The target is an Immunity protein 63 domain-containing protein from Streptomycetaceae, possibly a single domain of it.

Target sequence: MALEVSPELREILREPFGGGEGNPGFSFREIEFIIADRKLLLVGVAKISYQGSDETWRIPLSFEEEDYRAALASSPRPALEWFAMVVRENVIEWWHTRRLEPNMPFPARRLA

Starting design, an 89-residue minibinder: DEEHREIKRSLLNLIKSKMDKLEELMKSADPEEREEVVELYSEMKEIYKELKEASDSEDSLEKVYRKYRKVKRKLMRIHIRIYLRRIAQ

Here is the predicted structure of the unmutated complex.
Amino acid sequence: MALEVSPELREILREPFGGGEGNPGFSFREIEFIIADRKLLLVGVAKISYQGSDETWRIPLSFEEEDYRAALASSPRPALEWFAMVVRENVIEWWHTRRLEPNMPFPARRLA
Amino acid sequence: DEEHREIKRSLLNLIKSKMDKLEELMKSADPEEREEVVELYSEMKEIYKELKEASDSEDSLEKVYRKYRKVKRKLMRIHIRIYLRRIAQ
């Protein structure tokens, strides 16, 4: 069975997020989705704005099948919005915990 | 060190936010769902207490963070179940 990520998900994730209560603002400039070996690899290039400074980071996220099923092309819009919320929360959480070097599929990297 | 103290502070805030979310989910949950949400709230509350007592070392903070992530994953799954059920009605 061919699995593909919903094309709507990239559009939903284009909206900026964060920016409140000690969080930076985030906006994705690029998002790549790769499904292999029952995992979804999401690689986002995000502009991060915090305290008057802008940084650009490449941030990889990995999701197991039980979680990324919501992001598939067959999923209803509410499931896609839920998954987008999960992605956004993971990015915000990464920023707060990045110095612990949490398990990611590979390290996040500052591009600029 | 001060960097680890800041991370601990951030983690405490993240856990509190999840406890608030679970409290909100209790309002939307049916009886079966509510039982699961209450259990997750209890788990998050225990993690919060453990984090408050943890040393500021990277190893201690990382251990608590891993426990948090496991419970957060369960929270994410019950959240979408409740959300989709409500929409289907």
């Amino acid at each position: 069975m061919a699995l593909e990520v919903s094309p709507e998900l990239r559009e939903i994730l284009r909206e900026p997020f964060g920016g409140g209560e000690g969080n930076p603002g985030f906006s994705f400039r690029e998002i790549e989705f790769i499904i292999a070996d029952r995992k979804l690899l999401l690689v986002g290039v995000a502009k991060i704005s915090y305290q008057g400074s802008d940084e650009t980071w490449r941030i990889p996220l990995s999701f197991e099948e039980e979680d990324y099923r919501a992001a598939l092309a067959s999923s209803p819009r509410p499931a896609l919005e839920w998954f987008a919320m999960v992605v956004r929360e993971n990015v915000i959480e990464w920023w707060h915990t990045r110095r612990l070097e949490p398990n990611m599929p590979f390290p996040a990297r500052r591009l600029a | 060190d001060e960097e680890h103290r800041e991370i601990k502070r951030s983690l405490l805030n993240l856990i509190k936010s999840k406890m608030d979310k679970l409290e909100e989910l209790m309002k939307s949950a049916d009886p079966e769902e509510r039982e699961e949400v209450v259990e997750l709230y209890s788990e998050m509350k225990e993690i919060y207490k453990e984090l408050k007592e943890a040393s500021d070392s990277e190893d201690s903070l990382e251990k608590v963070y891993r426990k948090y992530r496991k419970v957060k994953r369960k929270l994410m799954r019950i959240h979408i179940r409740i959300y989709l059920r409500r929409i289907a009605q």

The site is largely helical and rich in acidic residues. At one end, target Pro78, Trp82 and Met85 meet the last turns of binder helix 3, which also presents arginines to target Asp67. In the middle, target Glu89 and Glu93 pair with binder Lys18 (helix 1) and Lys72 (helix 3). At the other end, a target loop carrying Arg99 and Leu100 lies against both helices. All structures and outcomes here are computed predictions, not laboratory measurements.

## Trial 1: positions 3, 58, 62 and 66

Against the starting design, Glu3→Arg/Glu58→Lys/Glu62→Asp/Arg66→Glu is predicted to lose on binding. On helix 1, binder Glu3 forms a salt bridge with target Arg99, whereas Arg3 puts two positive charges together. The three helix 3 positions have little or no target contact before or after. Repulsion is therefore the likeliest cause, although it is not tested alone. The starting design is kept.

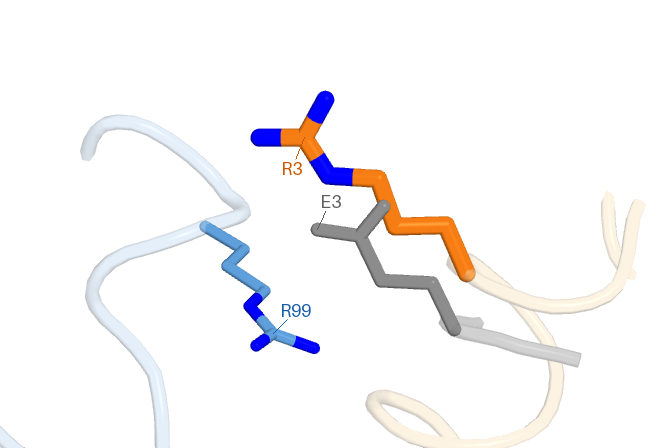
Glu3→Arg beside target Arg99, with the old side chain in gray, the new one in orange and the target in blue. Here and below, any dashes link polar atoms that lie close in one sampled model; the description keeps to bonds found in a majority of the models.

## Trial 2: positions 58, 65, 80 and 84

The Glu58→Lys/Tyr65→His/Ile80→Pro/Leu84→Val variant is predicted to bind the target better. All four substitutions lie on helix 3. Binder Tyr65 rests against target Glu93 and Thr97; the smaller His65 hydrogen-bonds to Glu93 and touches both Thr97 and Leu100. Binder Lys58 and Val84 turn glancing contacts into packing against target Leu100 and Pro78, respectively, while Pro80 stays against target Trp82.

Binder Glu62 and Arg66 also engage target Glu101, so a closer fit to the loop may explain the gain, but no single substitution can be credited. All four are carried forward.

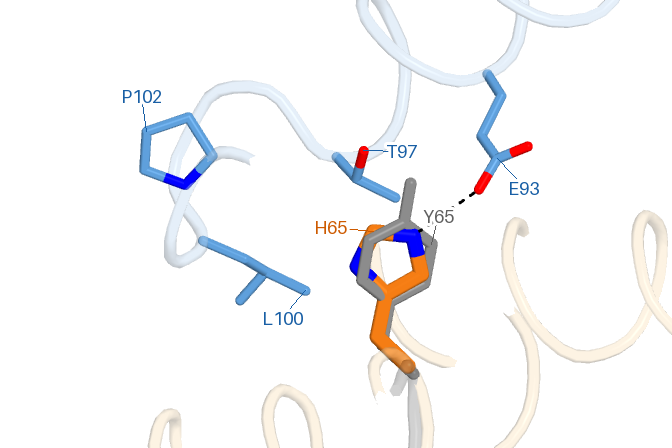
Tyr65→His with target Glu93, Thr97, Leu100 and Pro102.

## Trial 3: position 18

Following Lys18→Tyr, the modelled complex is far less stable than that of the best design so far. The tyrosine on helix 1 still touches target Glu89, but the lysine's salt bridge is gone, and binder Pro80 loses contact with target Trp82. A neutral ring appears to be a poor replacement for a positive charge beside this carboxylate. Lys18 stays.

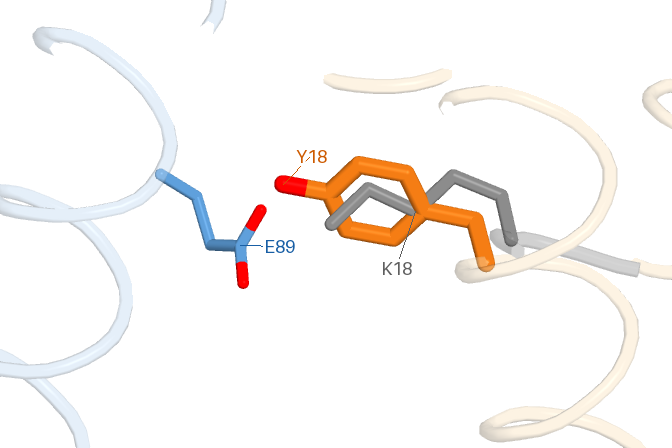
Lys18→Tyr beside target Glu89.

## Trial 4: positions 7, 21, 66 and 84

With Ile7→Trp/Lys21→Tyr/Arg66→Lys/Val84→Arg, predicted binding suffers greatly. Beforehand, binder Ile7 and Val84 lie against target Leu100 and Pro78, and binder Lys21 and Arg66 form salt bridges with target Glu89 and Glu101. The variant cannot be placed reliably on the target, so there are no new contacts to show which substitution is responsible. None is kept.

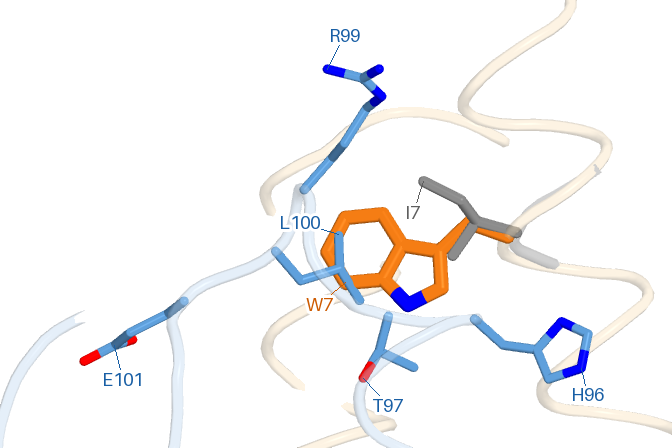
Ile7→Trp, with the variant laid onto the earlier design's pose, near target His96, Thr97, Arg99, Leu100 and Glu101.

## Trial 5: position 65

For the His65→Arg variant, the prediction is weaker binding. Arginine keeps the contacts with target Thr97 and Leu100 but exchanges the hydrogen bond to Glu93 for one to the backbone of Glu101. Binder Lys58 and Arg66 lose their contacts with the target loop, which may outweigh the salt bridges gained by binder Arg69 and Arg73. Extra positive charge is thus no guarantee, even on an acidic surface. His65 stays.

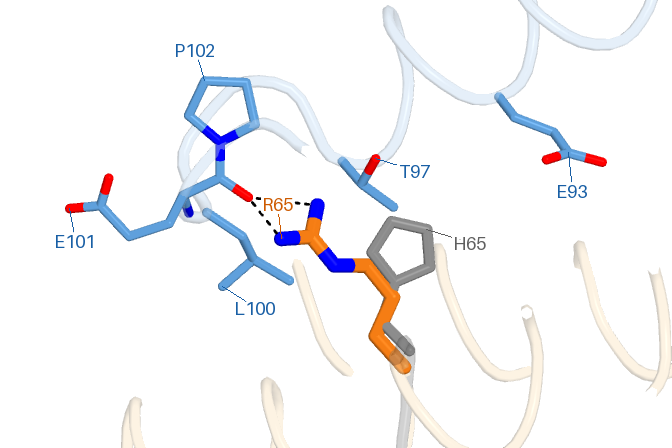
His65→Arg with target Glu93, Thr97, Leu100 and Glu101.

## Trial 6: position 80

Against the best design so far, Pro80→Phe is predicted to win on binding. Proline touches only target Trp82, while phenylalanine also reaches Ala70 and Ala71. The ring probably covers more of this nonpolar patch, where the small alanines leave room, and removing a proline may also steady helix 3. Binder Arg73 gains a salt bridge with target Asp67, although binder His79 loses its hydrogen bond to target Trp82. Phe80 is carried forward.

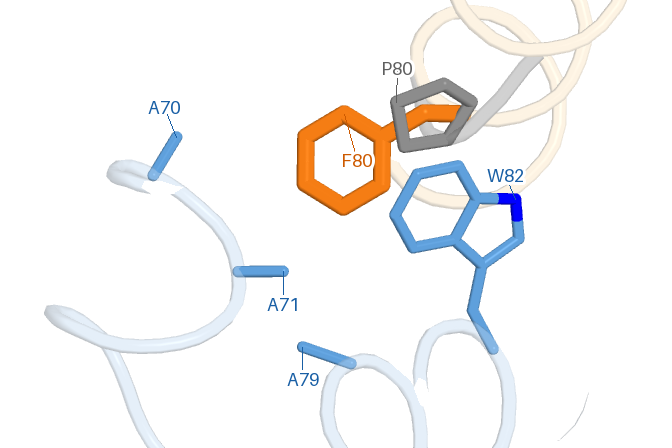
Pro80→Phe with target Ala70, Ala71, Ala79 and Trp82.

## Trial 7: position 14

The Leu14→Phe variant is expected to bind the target far worse. Leucine sits against target Glu93, and phenylalanine extends to Ile92 and His96 as well. However, its helix 1 neighbours Ser10 and Leu11 lose their packing with target His96 and Thr97. The larger ring seems to gain its contacts at the expense of the surrounding fit. Leu14 stays.

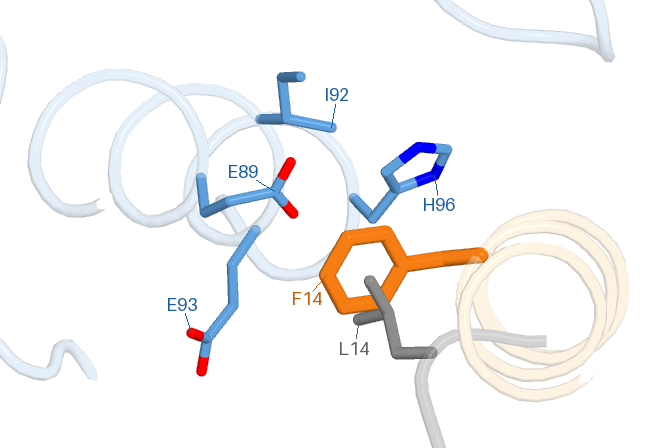
Leu14→Phe with target Glu89, Ile92, Glu93 and His96.

## Trial 8: positions 7, 58, 77 and 87

Following Ile7→Ser/Lys58→Asp/Arg77→Leu/Ile87→Trp, the complex is computed to be less stable. The short Ser7 and Asp58 both give up packing against target Leu100. Binder Leu77 lies against target Glu66 and Asp67 without the arginine's salt bridge to Asp67, and Trp87 meets target Pro78 as isoleucine does. Both lost packing and lost charge pairing could contribute, and the variant is set aside.

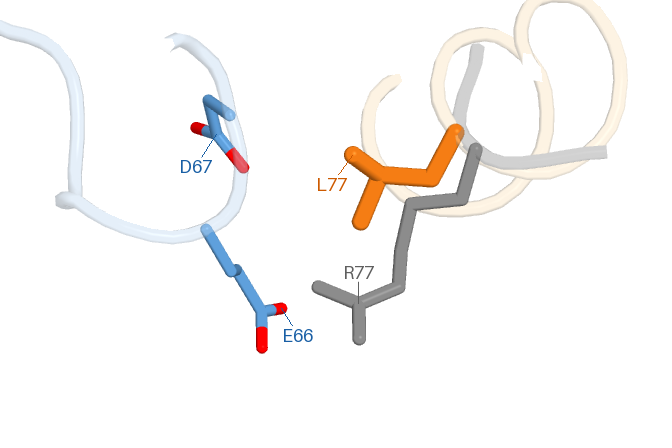
Arg77→Leu beside target Glu66 and Asp67.

## Trial 9: position 69

With Arg69→Gln, predicted binding suffers. Glutamine preserves the contact with target Asn103 and adds hydrogen bonds to it and to Glu93. Elsewhere, binder Arg73 parts from target Glu64 and Asp67, and binder Ser10 loses its hydrogen bond to target His96. The new bonds apparently do not repay these losses and the removal of a positive charge near an acidic surface. Arg69 stays.

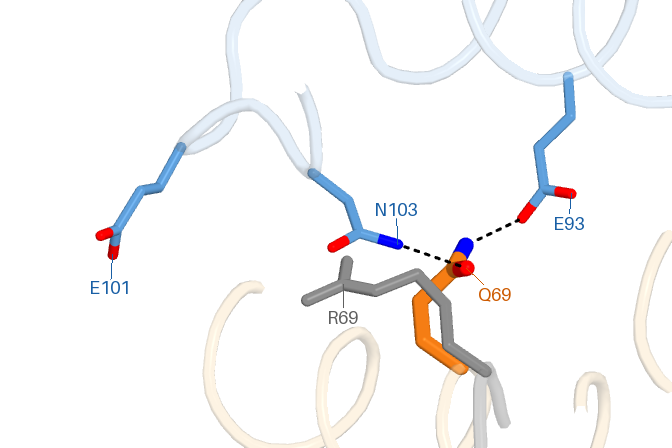
Arg69→Gln with target Glu93, Glu101 and Asn103.

## Trial 10: positions 3, 7, 58 and 72

For the Glu3→Trp/Ile7→Asp/Lys58→Tyr/Lys72→Gln variant, the prediction is much weaker binding. Binder Trp3 makes no lasting contact, and Asp7 takes over the salt bridge with target Arg99 while giving up Leu100. Binder Tyr58 stays against target Leu100 and adds a hydrogen bond to the backbone of Glu101. Binder Gln72 only grazes target Asn90 and Glu93, so a central salt bridge is lost. The changes at 7 and 72 are plausible causes, but neither is isolated, and nothing is kept.

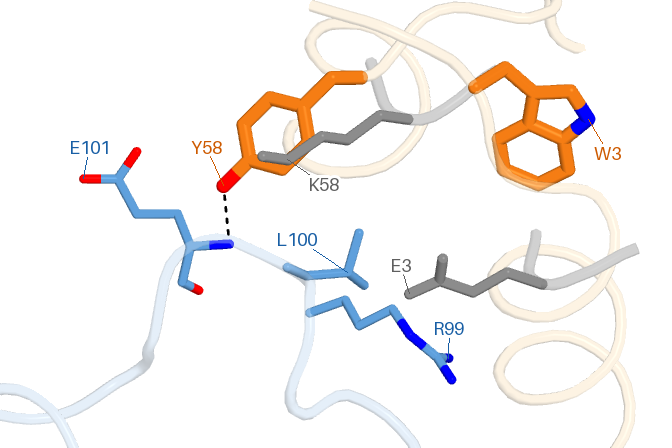
Lys58→Tyr and Glu3→Trp with target Arg99, Leu100 and Glu101.

## Trial 11: position 14

Against the best design so far, Leu14→His is predicted to lose heavily on binding. Both side chains touch target Glu93, so the local contacts do not explain the drop. Farther away, binder Arg73 separates from target Glu64 and Asp67, and binder His79 from target Met85. Together with the phenylalanine result, this suggests that position 14 suits an aliphatic side chain better than a flat ring. Leucine is retained.

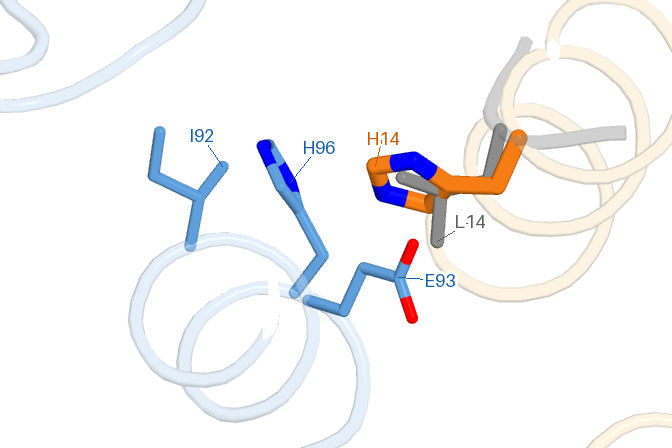
Leu14→His with target Ile92, Glu93 and His96.

## Trial 12: position 58

The Lys58→Trp variant is predicted to bind the target worse. Either residue lies against target Leu100. Despite some new loop contacts elsewhere, binder Ser10, Lys18 and Arg73 lose their polar links to target His96, Glu89 and Asp67, respectively. The bulky indole may alter how the whole binder sits. Lys58 stays.

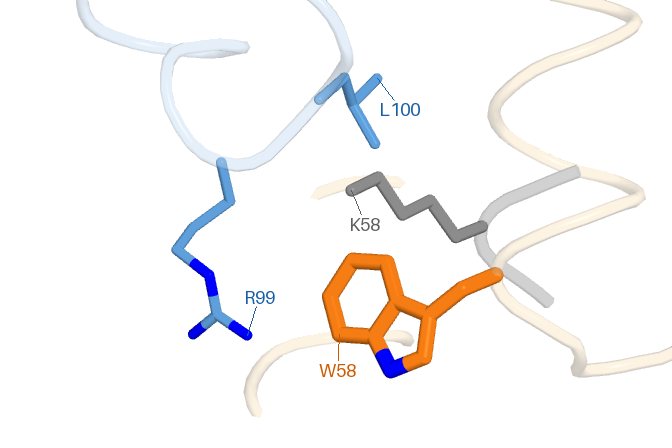
Lys58→Trp beside target Arg99 and Leu100.

## Trial 13: position 62

Following Glu62→Tyr, the modelled complex is less stable. Binder Glu62 fits against target Leu100 and Glu101 and hydrogen-bonds to the latter's backbone, despite their like charges. Tyrosine removes that repulsion but only brushes the loop, and binder Arg69 loses contact with target Asn103. The close fit seems to be worth more than the repulsion costs. Glu62 stays.

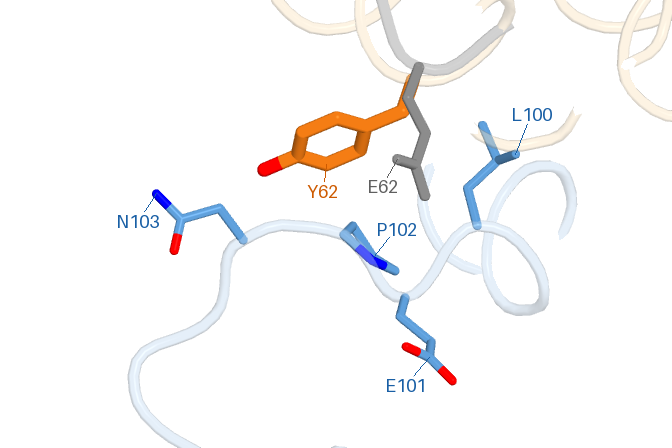
Glu62→Tyr with target Leu100, Glu101, Pro102 and Asn103.

## Trial 14: position 7

With Ile7→Met, predicted binding suffers severely. Methionine retains the contact with target Leu100 and adds one with Arg99. Yet binder Ser10 loses its hydrogen bond to target His96, and binder Leu11 and His79 come away from target Thr97 and Met85. The compact, branched isoleucine may seat helix 1 in a way that a longer, flexible chain cannot. Ile7 stays.

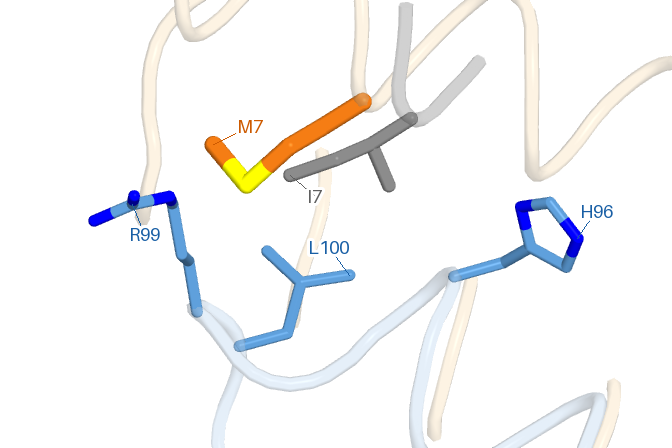
Ile7→Met with target His96, Arg99 and Leu100.

## Trial 15: positions 58, 69, 76 and 80

For the Lys58→Glu/Arg69→Lys/Met76→Asp/Phe80→Leu variant, the prediction is far weaker binding. Binder Glu58 no longer reaches target Leu100, and Lys69 scarcely meets target Asn103. Binder Asp76 replaces a lightly contacting methionine with a negative charge beside target Glu89. Binder Leu80 keeps target Ala71 and Trp82 but exchanges Ala70 for Asp67. Repulsion and poorer packing probably combine, though their shares cannot be separated. The variant is set aside.

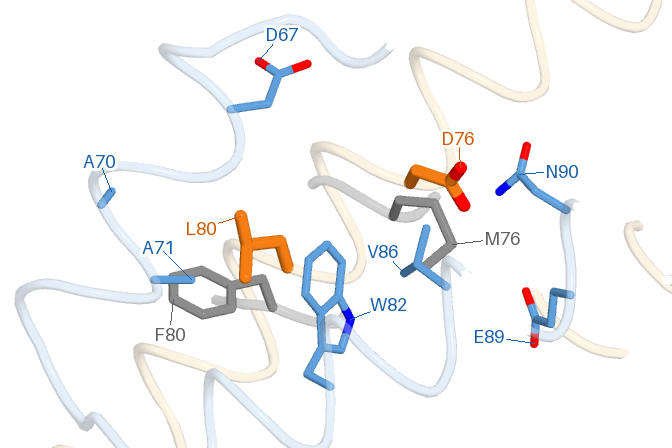
Phe80→Leu and Met76→Asp with target Asp67, Ala70, Ala71, Trp82, Val86 and Glu89.

## Trial 16: position 72

Against the best design so far, Lys72→His is predicted to lose on binding. The lysine's salt bridge with target Glu93 gives way to a hydrogen bond with target Glu89, and no other contacts change. A shorter, mostly neutral histidine is probably a poorer partner for this acidic stretch. Lys72 stays.

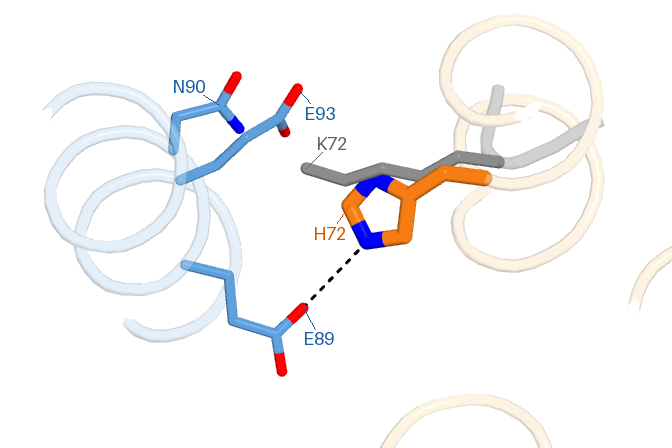
Lys72→His with target Glu89, Asn90 and Glu93.

## Final design and target preferences

The best design overall comes from trial 6 and carries Glu58→Lys/Tyr65→His/Ile80→Phe/Leu84→Val relative to the start. It is predicted to bind far better than the starting design, and its interface is modelled with confidence.

Final sequence: DEEHREIKRSLLNLIKSKMDKLEELMKSADPEEREEVVELYSEMKEIYKELKEASDSKDSLEKVHRKYRKVKRKLMRIHFRIYVRRIAQ

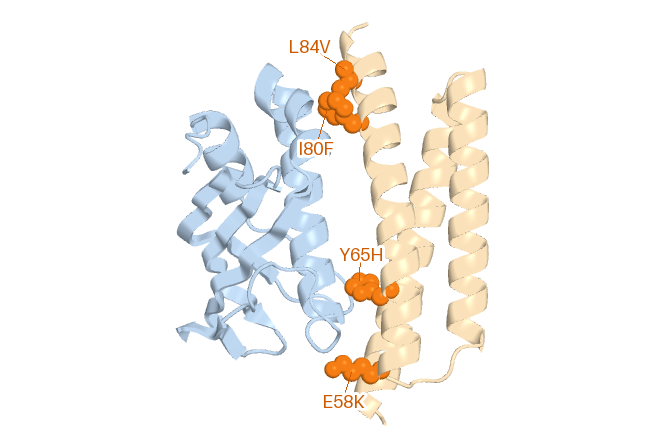
The final complex, with the target in pale blue, the binder in pale orange and the side chains that differ from the start as orange spheres.

The predictions favour positive side chains that pair with the target's acids, most clearly binder Lys18 with target Glu89 and binder Lys72 with target Glu93. Binder Arg66, Arg73 and Arg77 add salt bridges, though none is tested alone, and Arg69 is preferred to glutamine. Over the nonpolar patch of target Ala70, Ala71 and Trp82, phenylalanine at binder position 80 gives the only gain traced to a single substitution.

Around the target's Leu100 loop, the favoured binder residues are Lys58 for packing, Glu62 for its backbone hydrogen bond, and His65, which also bonds to target Glu93. On helix 1, the predictions favour branched aliphatic side chains, Ile7 and Leu14. They disfavour methionine at 7, rings at 14, large aromatics at 58 or 62, arginine at 65 and removal of the central lysines. Like charges at binder positions 3 and 76 also look unfavourable, although that evidence comes only from combined substitutions.